Side-chain changes in a minibinder against the Xanthomonadaceae peptidoglycan-binding protein LysM

Target, LysM (possibly a single domain of the protein): MRHRAGDRIPIGDTAMTAVGGATHNIAWGDTLSGLAARYGTSVDALMAANSKISNPDLIYAGDSLVIPGQTGNQGTTGTPGAGPGGVSGPDTVSGPGNVTGNNAAAIAEQFIGRNAGELKHSDELPMESWVPNNVNCANFVSACLQKAGLIDASQASASVDQLASNLKSDGWQTVSLQNAQPGDVVLMQRDGQSHVVLFAGFENGQPKFIGSNNVNADGSQRISWGGASGNYEIITPPR

Starting binder, 74 residues: MKITYEQIMEAFLIAIGSEEAFKKALSFLEFYIEHTKLEKKQKKKLEKAVKIAKEFLEKGKQDKKELKEKLKNI

A model of the two together, with the target as the first chain:
Amino acid sequence: MRHRAGDRIPIGDTAMTAVGGATHNIAWGDTLSGLAARYGTSVDALMAANSKISNPDLIYAGDSLVIPGQTGNQGTTGTPGAGPGGVSGPDTVSGPGNVTGNNAAAIAEQFIGRNAGELKHSDELPMESWVPNNVNCANFVSACLQKAGLIDASQASASVDQLASNLKSDGWQTVSLQNAQPGDVVLMQRDGQSHVVLFAGFENGQPKFIGSNNVNADGSQRISWGGASGNYEIITPPR
Amino acid sequence: MKITYEQIMEAFLIAIGSEEAFKKALSFLEFYIEHTKLEKKQKKKLEKAVKIAKEFLEKGKQDKKELKEKLKNI
Repeated sequence: MRHRAGDRIPIGDTAMTAVGGATHNIAWGDTLSGLAARYGTSVDALMAANSKISNPDLIYAGDSLVIPGQTGNQGTTGTPGAGPGGVSGPDTVSGPGNVTGNNAAAIAEQFIGRNAGELKHSDELPMESWVPNNVNCANFVSACLQKAGLIDASQASASVDQLASNLKSDGWQTVSLQNAQPGDVVLMQRDGQSHVVLFAGFENGQPKFIGSNNVNADGSQRISWGGASGNYEIITPPR
Repeated sequence: MKITYEQIMEAFLIAIGSEEAFKKALSFLEFYIEHTKLEKKQKKKLEKAVKIAKEFLEKGKQDKKELKEKLKNI
């Protein structure tokens, strides 16, 4: 993928850049009225800018929403839900078994090129070996999060939606791509199929993602760059 | 991505060696059934597999050969 700093950032390898105003990736719990209030506009204006919406009460997480009156990559992103950590400093509070300070995406990068079907049997990561080879995205992300000290084994899950629920219950909150940090969890849902990867920062202005992706010819998964396509939600750990 | 019945059977046969793994595999299959668009016949087959797995978990059964036979006979 060619990268260009500051330009429209496609979501995933195949996403086309939006034309016109800023976009908001619809997250679980969003409503048009809530988004209208957040962005200083109206439900009618949102619907006018988004002709595919015919019912203002029916929007879907994972779709994008054009926000009228906002320029390109600027917008008043809604507060991700976490206030600033407030205090800047080197102190990281951790309890037994929950060491912070490690970057789950950096851990994931060590495994680029490994087949999930082989990696799940190794002792290098706390992956569950029973998980079928073609559905290891949450298994791999859970293992990287455990190794980073961000979750314990009881929070790990091979189900994307269960992992997302566990993280949100633990105080992880939605953030914009602009405010995302390496190691943040990237959730997407298309046509009832859920996928999860990790945000790995920016390279030459382009977001990088890493996870267990279905890039093998037989449909099985390999740890690879990419895997975020369409509309996605980024969640970041509590501070 | 859809999972074949053979893959599900293999998952349980691998997981039966650990109660924790078996609970996780069962939870995974239950979630898969609930959140995946499945043909009616396939859904019924997976629900039978859930019932067998729950019986093994409830009774503490760890006999891999018995589990395999029951899952193949659905």

The site lay mostly on target loops. Binder A11, I14 and A15 in helix 1 and K24, A25 and F28 in helix 2 surrounded target W130, and K24 also paired with target E128. The binder's N-terminal residues ran alongside target P132, N134 and V135, while binder F31 reached target S159 and D161. All structures and effects on binding here came from prediction, so they are presumably reasonable guesses rather than measurements.

1. A11->S, in helix 1, seemed to enhance predicted affinity over the starting design. Alanine had only rested against target W130, whereas serine kept that contact and added a hydrogen bond to the W130 backbone, a plausible source of the gain. The binder shifted, and its F31 lost contact with target S159. This variant became the working design.

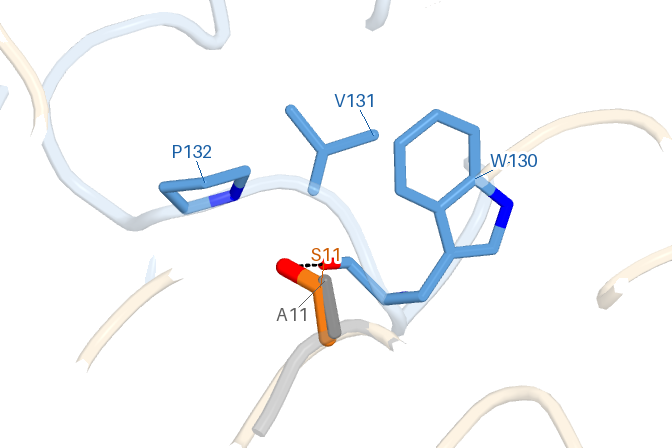
A11->S beside target W130, V131 and P132, with the old side chain in gray, the new one in orange and target residues in blue. These views use one predicted model apiece and draw its polar contacts as dashes; a bond that most other predictions lack is treated as absent in the text.

2. Relative to the working design, I14->S in helix 1 gave a much poorer predicted binder. Isoleucine had covered target S129 and W130, but serine hardly reached W130. The binder moved: its S11 traded packing against target W130 for P132, Q7 lost target P132 and N134, and K24 gained a hydrogen bond to the backbone of target A153. Removing hydrophobic cover from the tryptophan probably unsettled the helix. I14 was retained.

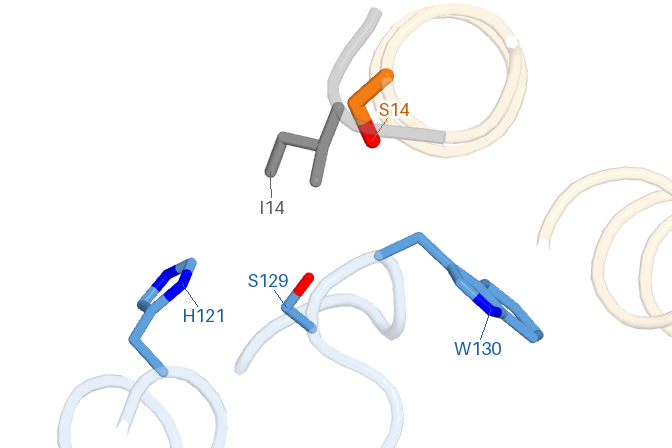
I14->S with target H121, S129 and W130.

3. The A15->V variant lost much of its predicted affinity. This helix 1 alanine had sat directly against target W130, and with valine the binder could not be placed reliably. There may have been room for a methyl group but not for a branched side chain. The change was dropped.

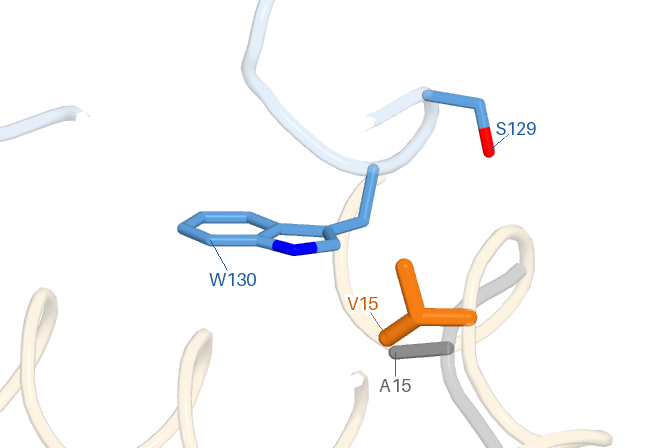
A15->V laid onto the earlier design's pose, near target S129 and W130.

4. A21->I, in helix 2, seemed to diminish predicted affinity sharply. Alanine had only grazed target E128 and W130, while isoleucine pressed against W130. In the shifted complex, binder F28 gained contact with target P132 and V135, but binder A15 lost W130. The added hydrophobic bulk may have displaced the tryptophan from a better fit. A21 stayed.

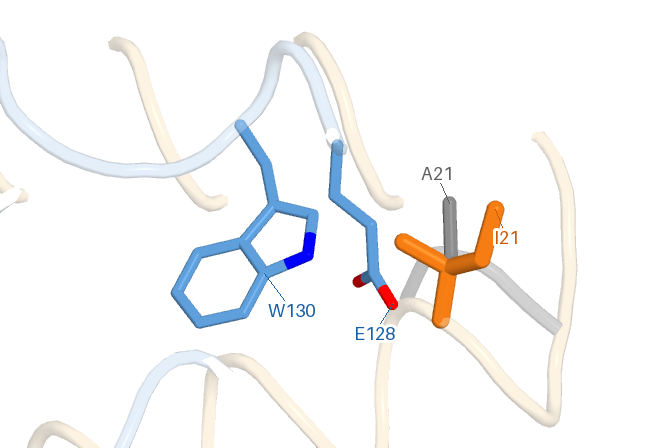
A21->I with target E128 and W130.

5. Relative to the working design, I14->M with K24->Q made a far poorer binder in the prediction. I14 had lain against target S129 and W130, and K24 had combined a salt bridge to target E128 with packing against W130. No dependable complex emerged. Either the lost charge or the more flexible side chain at 14 could have been responsible, and neither change was kept.

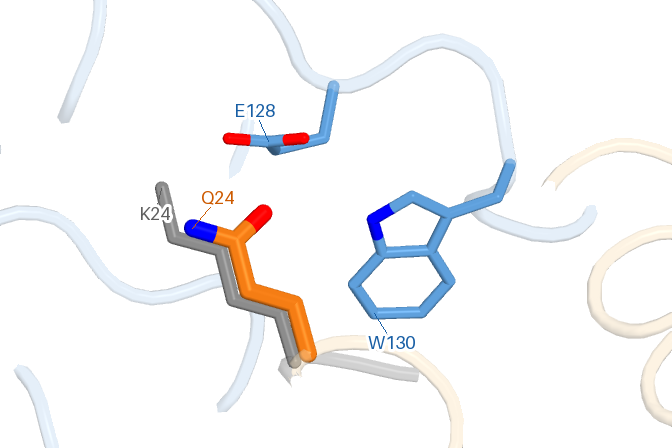
K24->Q laid onto the earlier design's pose, near target E128 and W130.

6. The F31->N variant gained predicted affinity. At this helix 2 position, phenylalanine had leaned on target D161, and asparagine settled against target S159 instead. Elsewhere, binder I14 lost its contact with target S129. A small amide probably suited this polar, acidic patch better than an aromatic ring, although no new hydrogen bond appeared. The working design now carried S11 and N31.

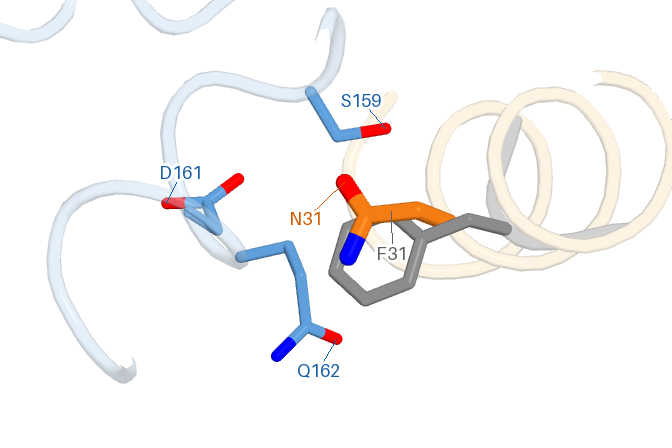
F31->N with target S159, D161 and Q162.

7. F28->W, in helix 2, seemed to leave predicted affinity intact. Phenylalanine had touched target W130, V135 and A158. Tryptophan kept W130 and A158 and exchanged V135 for P132 and S159. This surface apparently accepted a larger aromatic ring without rewarding it, and F28 remained.

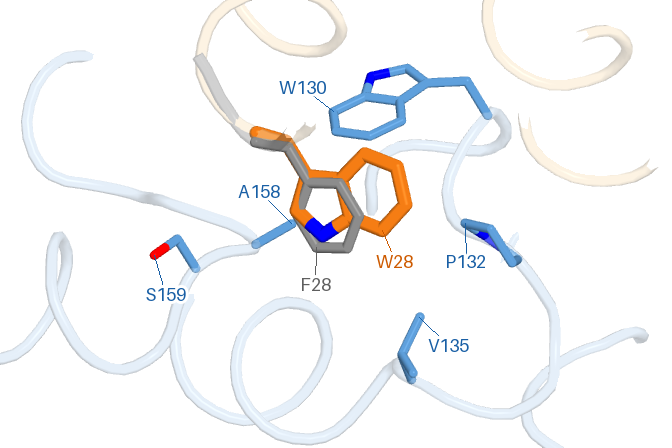
F28->W among target W130, P132, V135, A158 and S159.

8. Relative to the working design, F28->L was predicted to make a much poorer binder. Where phenylalanine had bridged target W130, V135 and A158, leucine left the binder without a trustworthy placement. Since tryptophan had been tolerated, the position seemed to need the reach or flat face of an aromatic ring, beyond hydrophobicity alone. The variant was set aside.

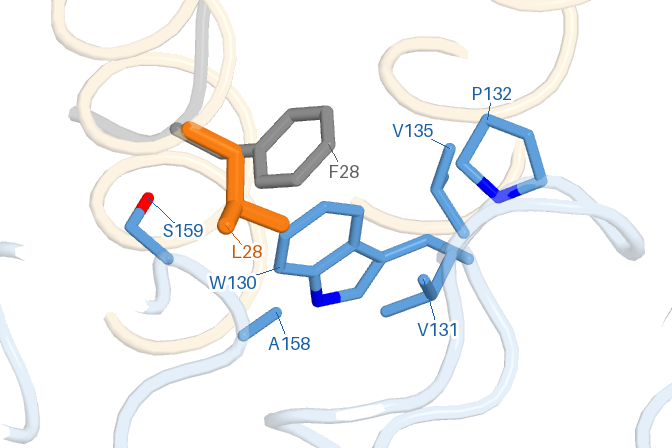
F28->L laid onto the earlier design's pose, among target residues including W130, V135 and A158.

9. The variant with K24->H and F28->N suffered a large loss of predicted affinity. Both original helix 2 residues had flanked target W130, with K24 also pairing with target E128 and F28 reaching target V135 and A158. The new complex was too uncertain to interpret. Given variant 8, losing the ring might have been enough, but the two effects could not be separated. Both changes were discarded.

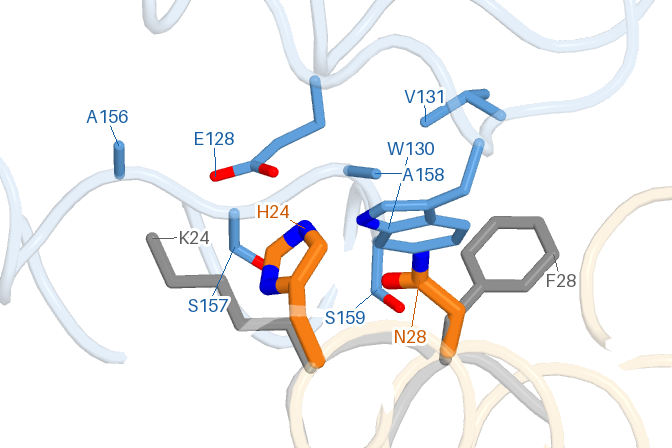
F28->N and K24->H laid onto the earlier design's pose, near target residues including E128, W130 and A158.

10. I3->S, in the N-terminal loop, appeared to diminish modelled affinity greatly. Isoleucine had nestled against target P132 and V135, whereas serine found no lasting partner. As the binder shifted, its K2 backbone lost a hydrogen bond to target N134. New hydrogen bonds from binder T4 to target N134 and from binder Q7 to the target N133 backbone did not compensate, nor did binder M1 meeting target D218. I3 probably served as a hydrophobic anchor for the loop, and it was retained.

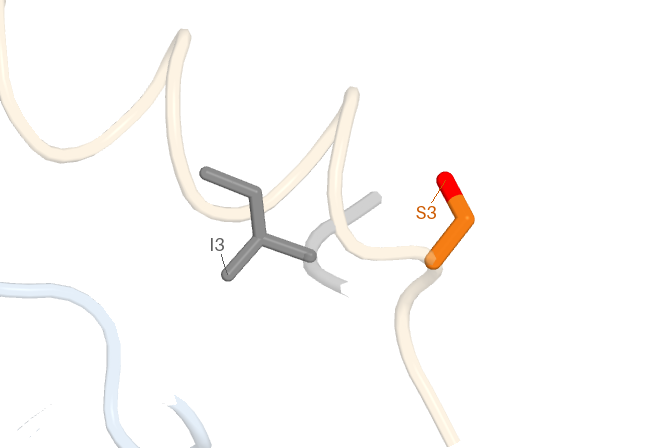
I3->S with the old binder laid onto the new pose and no target residue close enough to be drawn.

11. Relative to the working design, S11->M with A21->G gave a roughly equivalent predicted binder. Methionine gave up serine's hydrogen bond to the target W130 backbone but lay against both W130 and P132. Glycine, like alanine, only brushed W130. Extra packing may have offset the missing bond, although neither change was tested alone. Neither was carried forward.

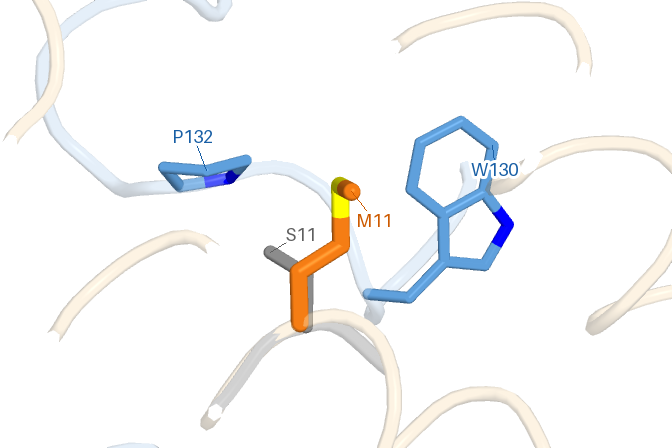
S11->M near target W130 and P132, with the old binder laid onto the new pose.

12. The A21->K variant kept about the same predicted affinity. Lysine, like alanine, made only glancing contact with target E128 and W130. Unlike the branched isoleucine of variant 4, its flexible chain could presumably stay out of the tryptophan's way. The working design was unchanged.

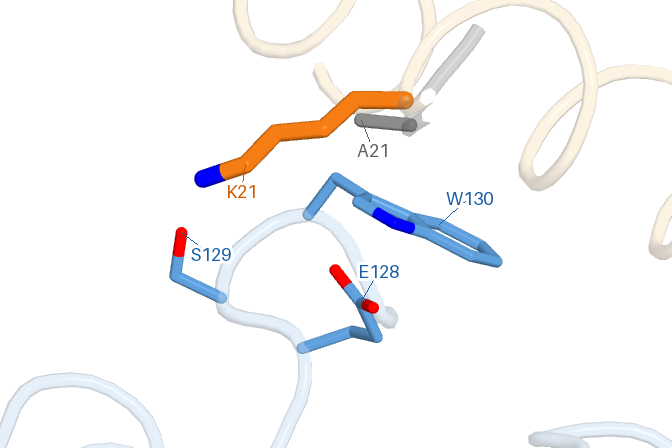
A21->K with target E128, S129 and W130.

13. H35->N, in helix 2, seemed to leave computed affinity much as it was. Histidine had rested on target D161, and asparagine kept that contact while adding a hydrogen bond to it. The bond brought no clear benefit, perhaps because it merely replaced bonds to water. The change was not adopted.

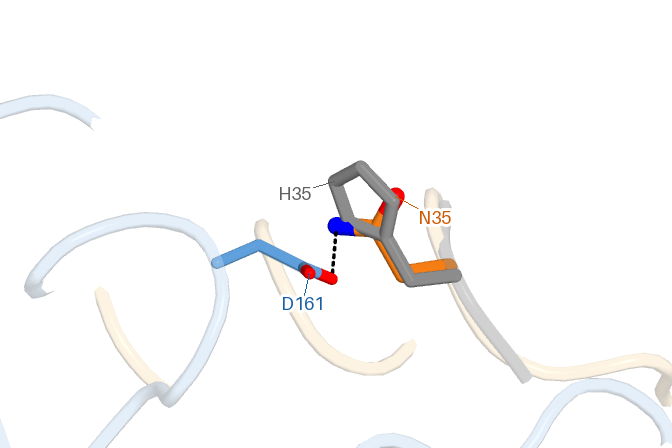
H35->N with target D161.

14. Relative to the working design, K37->R made a binder predicted to be about equivalent. In the loop after helix 2, lysine had just skimmed target G192, and arginine formed no persistent contact. Exchanging one positive side chain for another probably mattered little with so slight a contact at stake. K37 stayed.

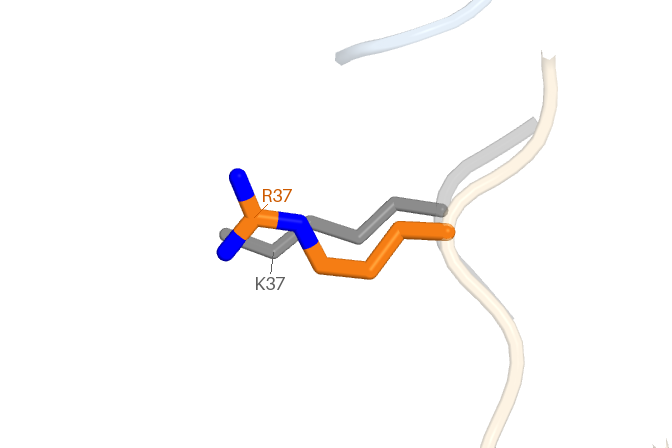
K37->R, with no target residue close enough to be drawn.

15. The I14->S variant, this time made with N31 present, lost predicted affinity. Isoleucine's packing against target W130 again dwindled to a marginal contact, and the binder shifted. The loss was less severe than in variant 2, but both results suggested that the tryptophan needed hydrophobic cover here. I14 was again retained.

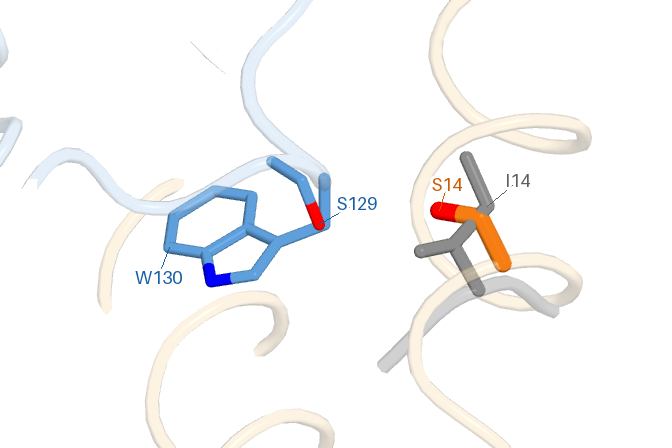
I14->S with target S129 and W130.

16. K37->N seemed to leave predicted affinity intact. Lysine's faint contact with target G192 disappeared, and asparagine made no stable replacement. Together with variant 14, this suggested that neither length nor positive charge counted for much at this loop position. The change was not kept.

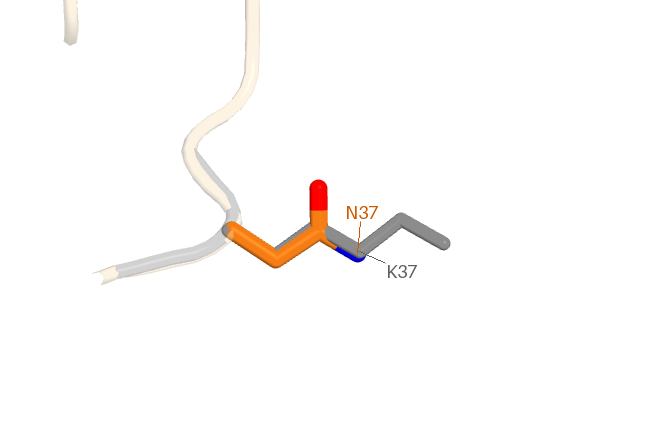
K37->N with the old binder laid onto the new pose and no target residue near enough to be drawn.

17. Relative to the working design, A21->K with H35->Y made a better predicted binder. Where alanine had scarcely reached target E128, K21 now formed a salt bridge. Y35 kept histidine's contact with target D161 and added a backbone hydrogen bond to target Q189. Nearby, binder K37 settled against target G192, and their backbones hydrogen-bonded. Because A21->K alone had been neutral, the tyrosine probably contributed, by itself or together with the lysine, perhaps by seating the end of helix 2 more closely. Both changes were kept.

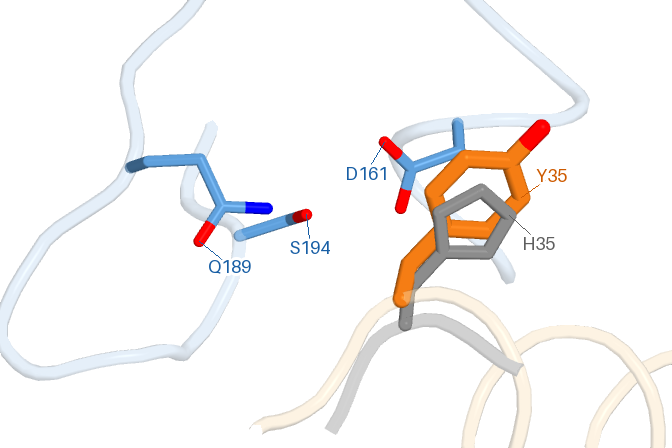
H35->Y with target D161, Q189 and S194.

The best design overall was variant 17, carrying A11->S, A21->K, F31->N and H35->Y. It was predicted to bind far better than the starting design, and its interface was modelled with confidence.

Final binder: MKITYEQIMESFLIAIGSEEKFKKALSFLENYIEYTKLEKKQKKKLEKAVKIAKEFLEKGKQDKKELKEKLKNI

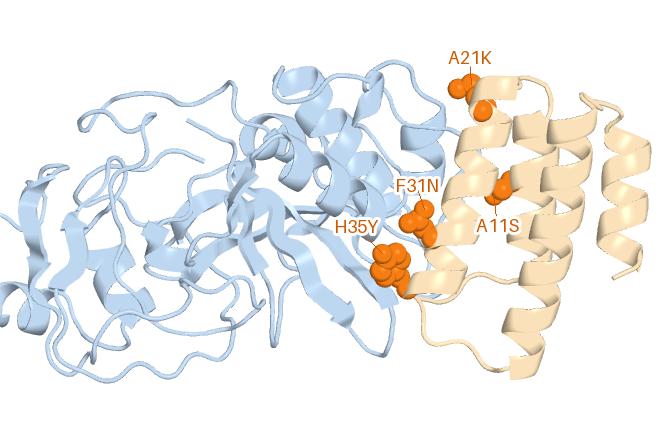
The whole final complex, with the target in pale blue, the binder in pale orange and the side chains that differ from the start as orange spheres.

Above all, the predictions favored a snug enclosure of target W130. On the binder, this meant hydrophobic isoleucine at 14, an aromatic ring at 28 and a small alanine at 15, alongside A25, which was never varied. Serine at 11 improved on alanine and bonded to the target backbone, though methionine was tolerated in a paired change. Binder I3 supplied a second hydrophobic anchor, against target P132 and V135.

Around that core, the predictions favored polar partners: binder lysines at 24 and 21 facing target E128, asparagine at 31 beside target S159, and tyrosine at 35 against target D161. The support for K24, K21 and Y35 came only from paired changes. Binder position 37 tolerated both substitutions tried. The changes to avoid, by these predictions, were shrinking I3 or I14 to a small polar residue, removing the ring at 28, and crowding target W130 with a branched side chain at 15 or 21.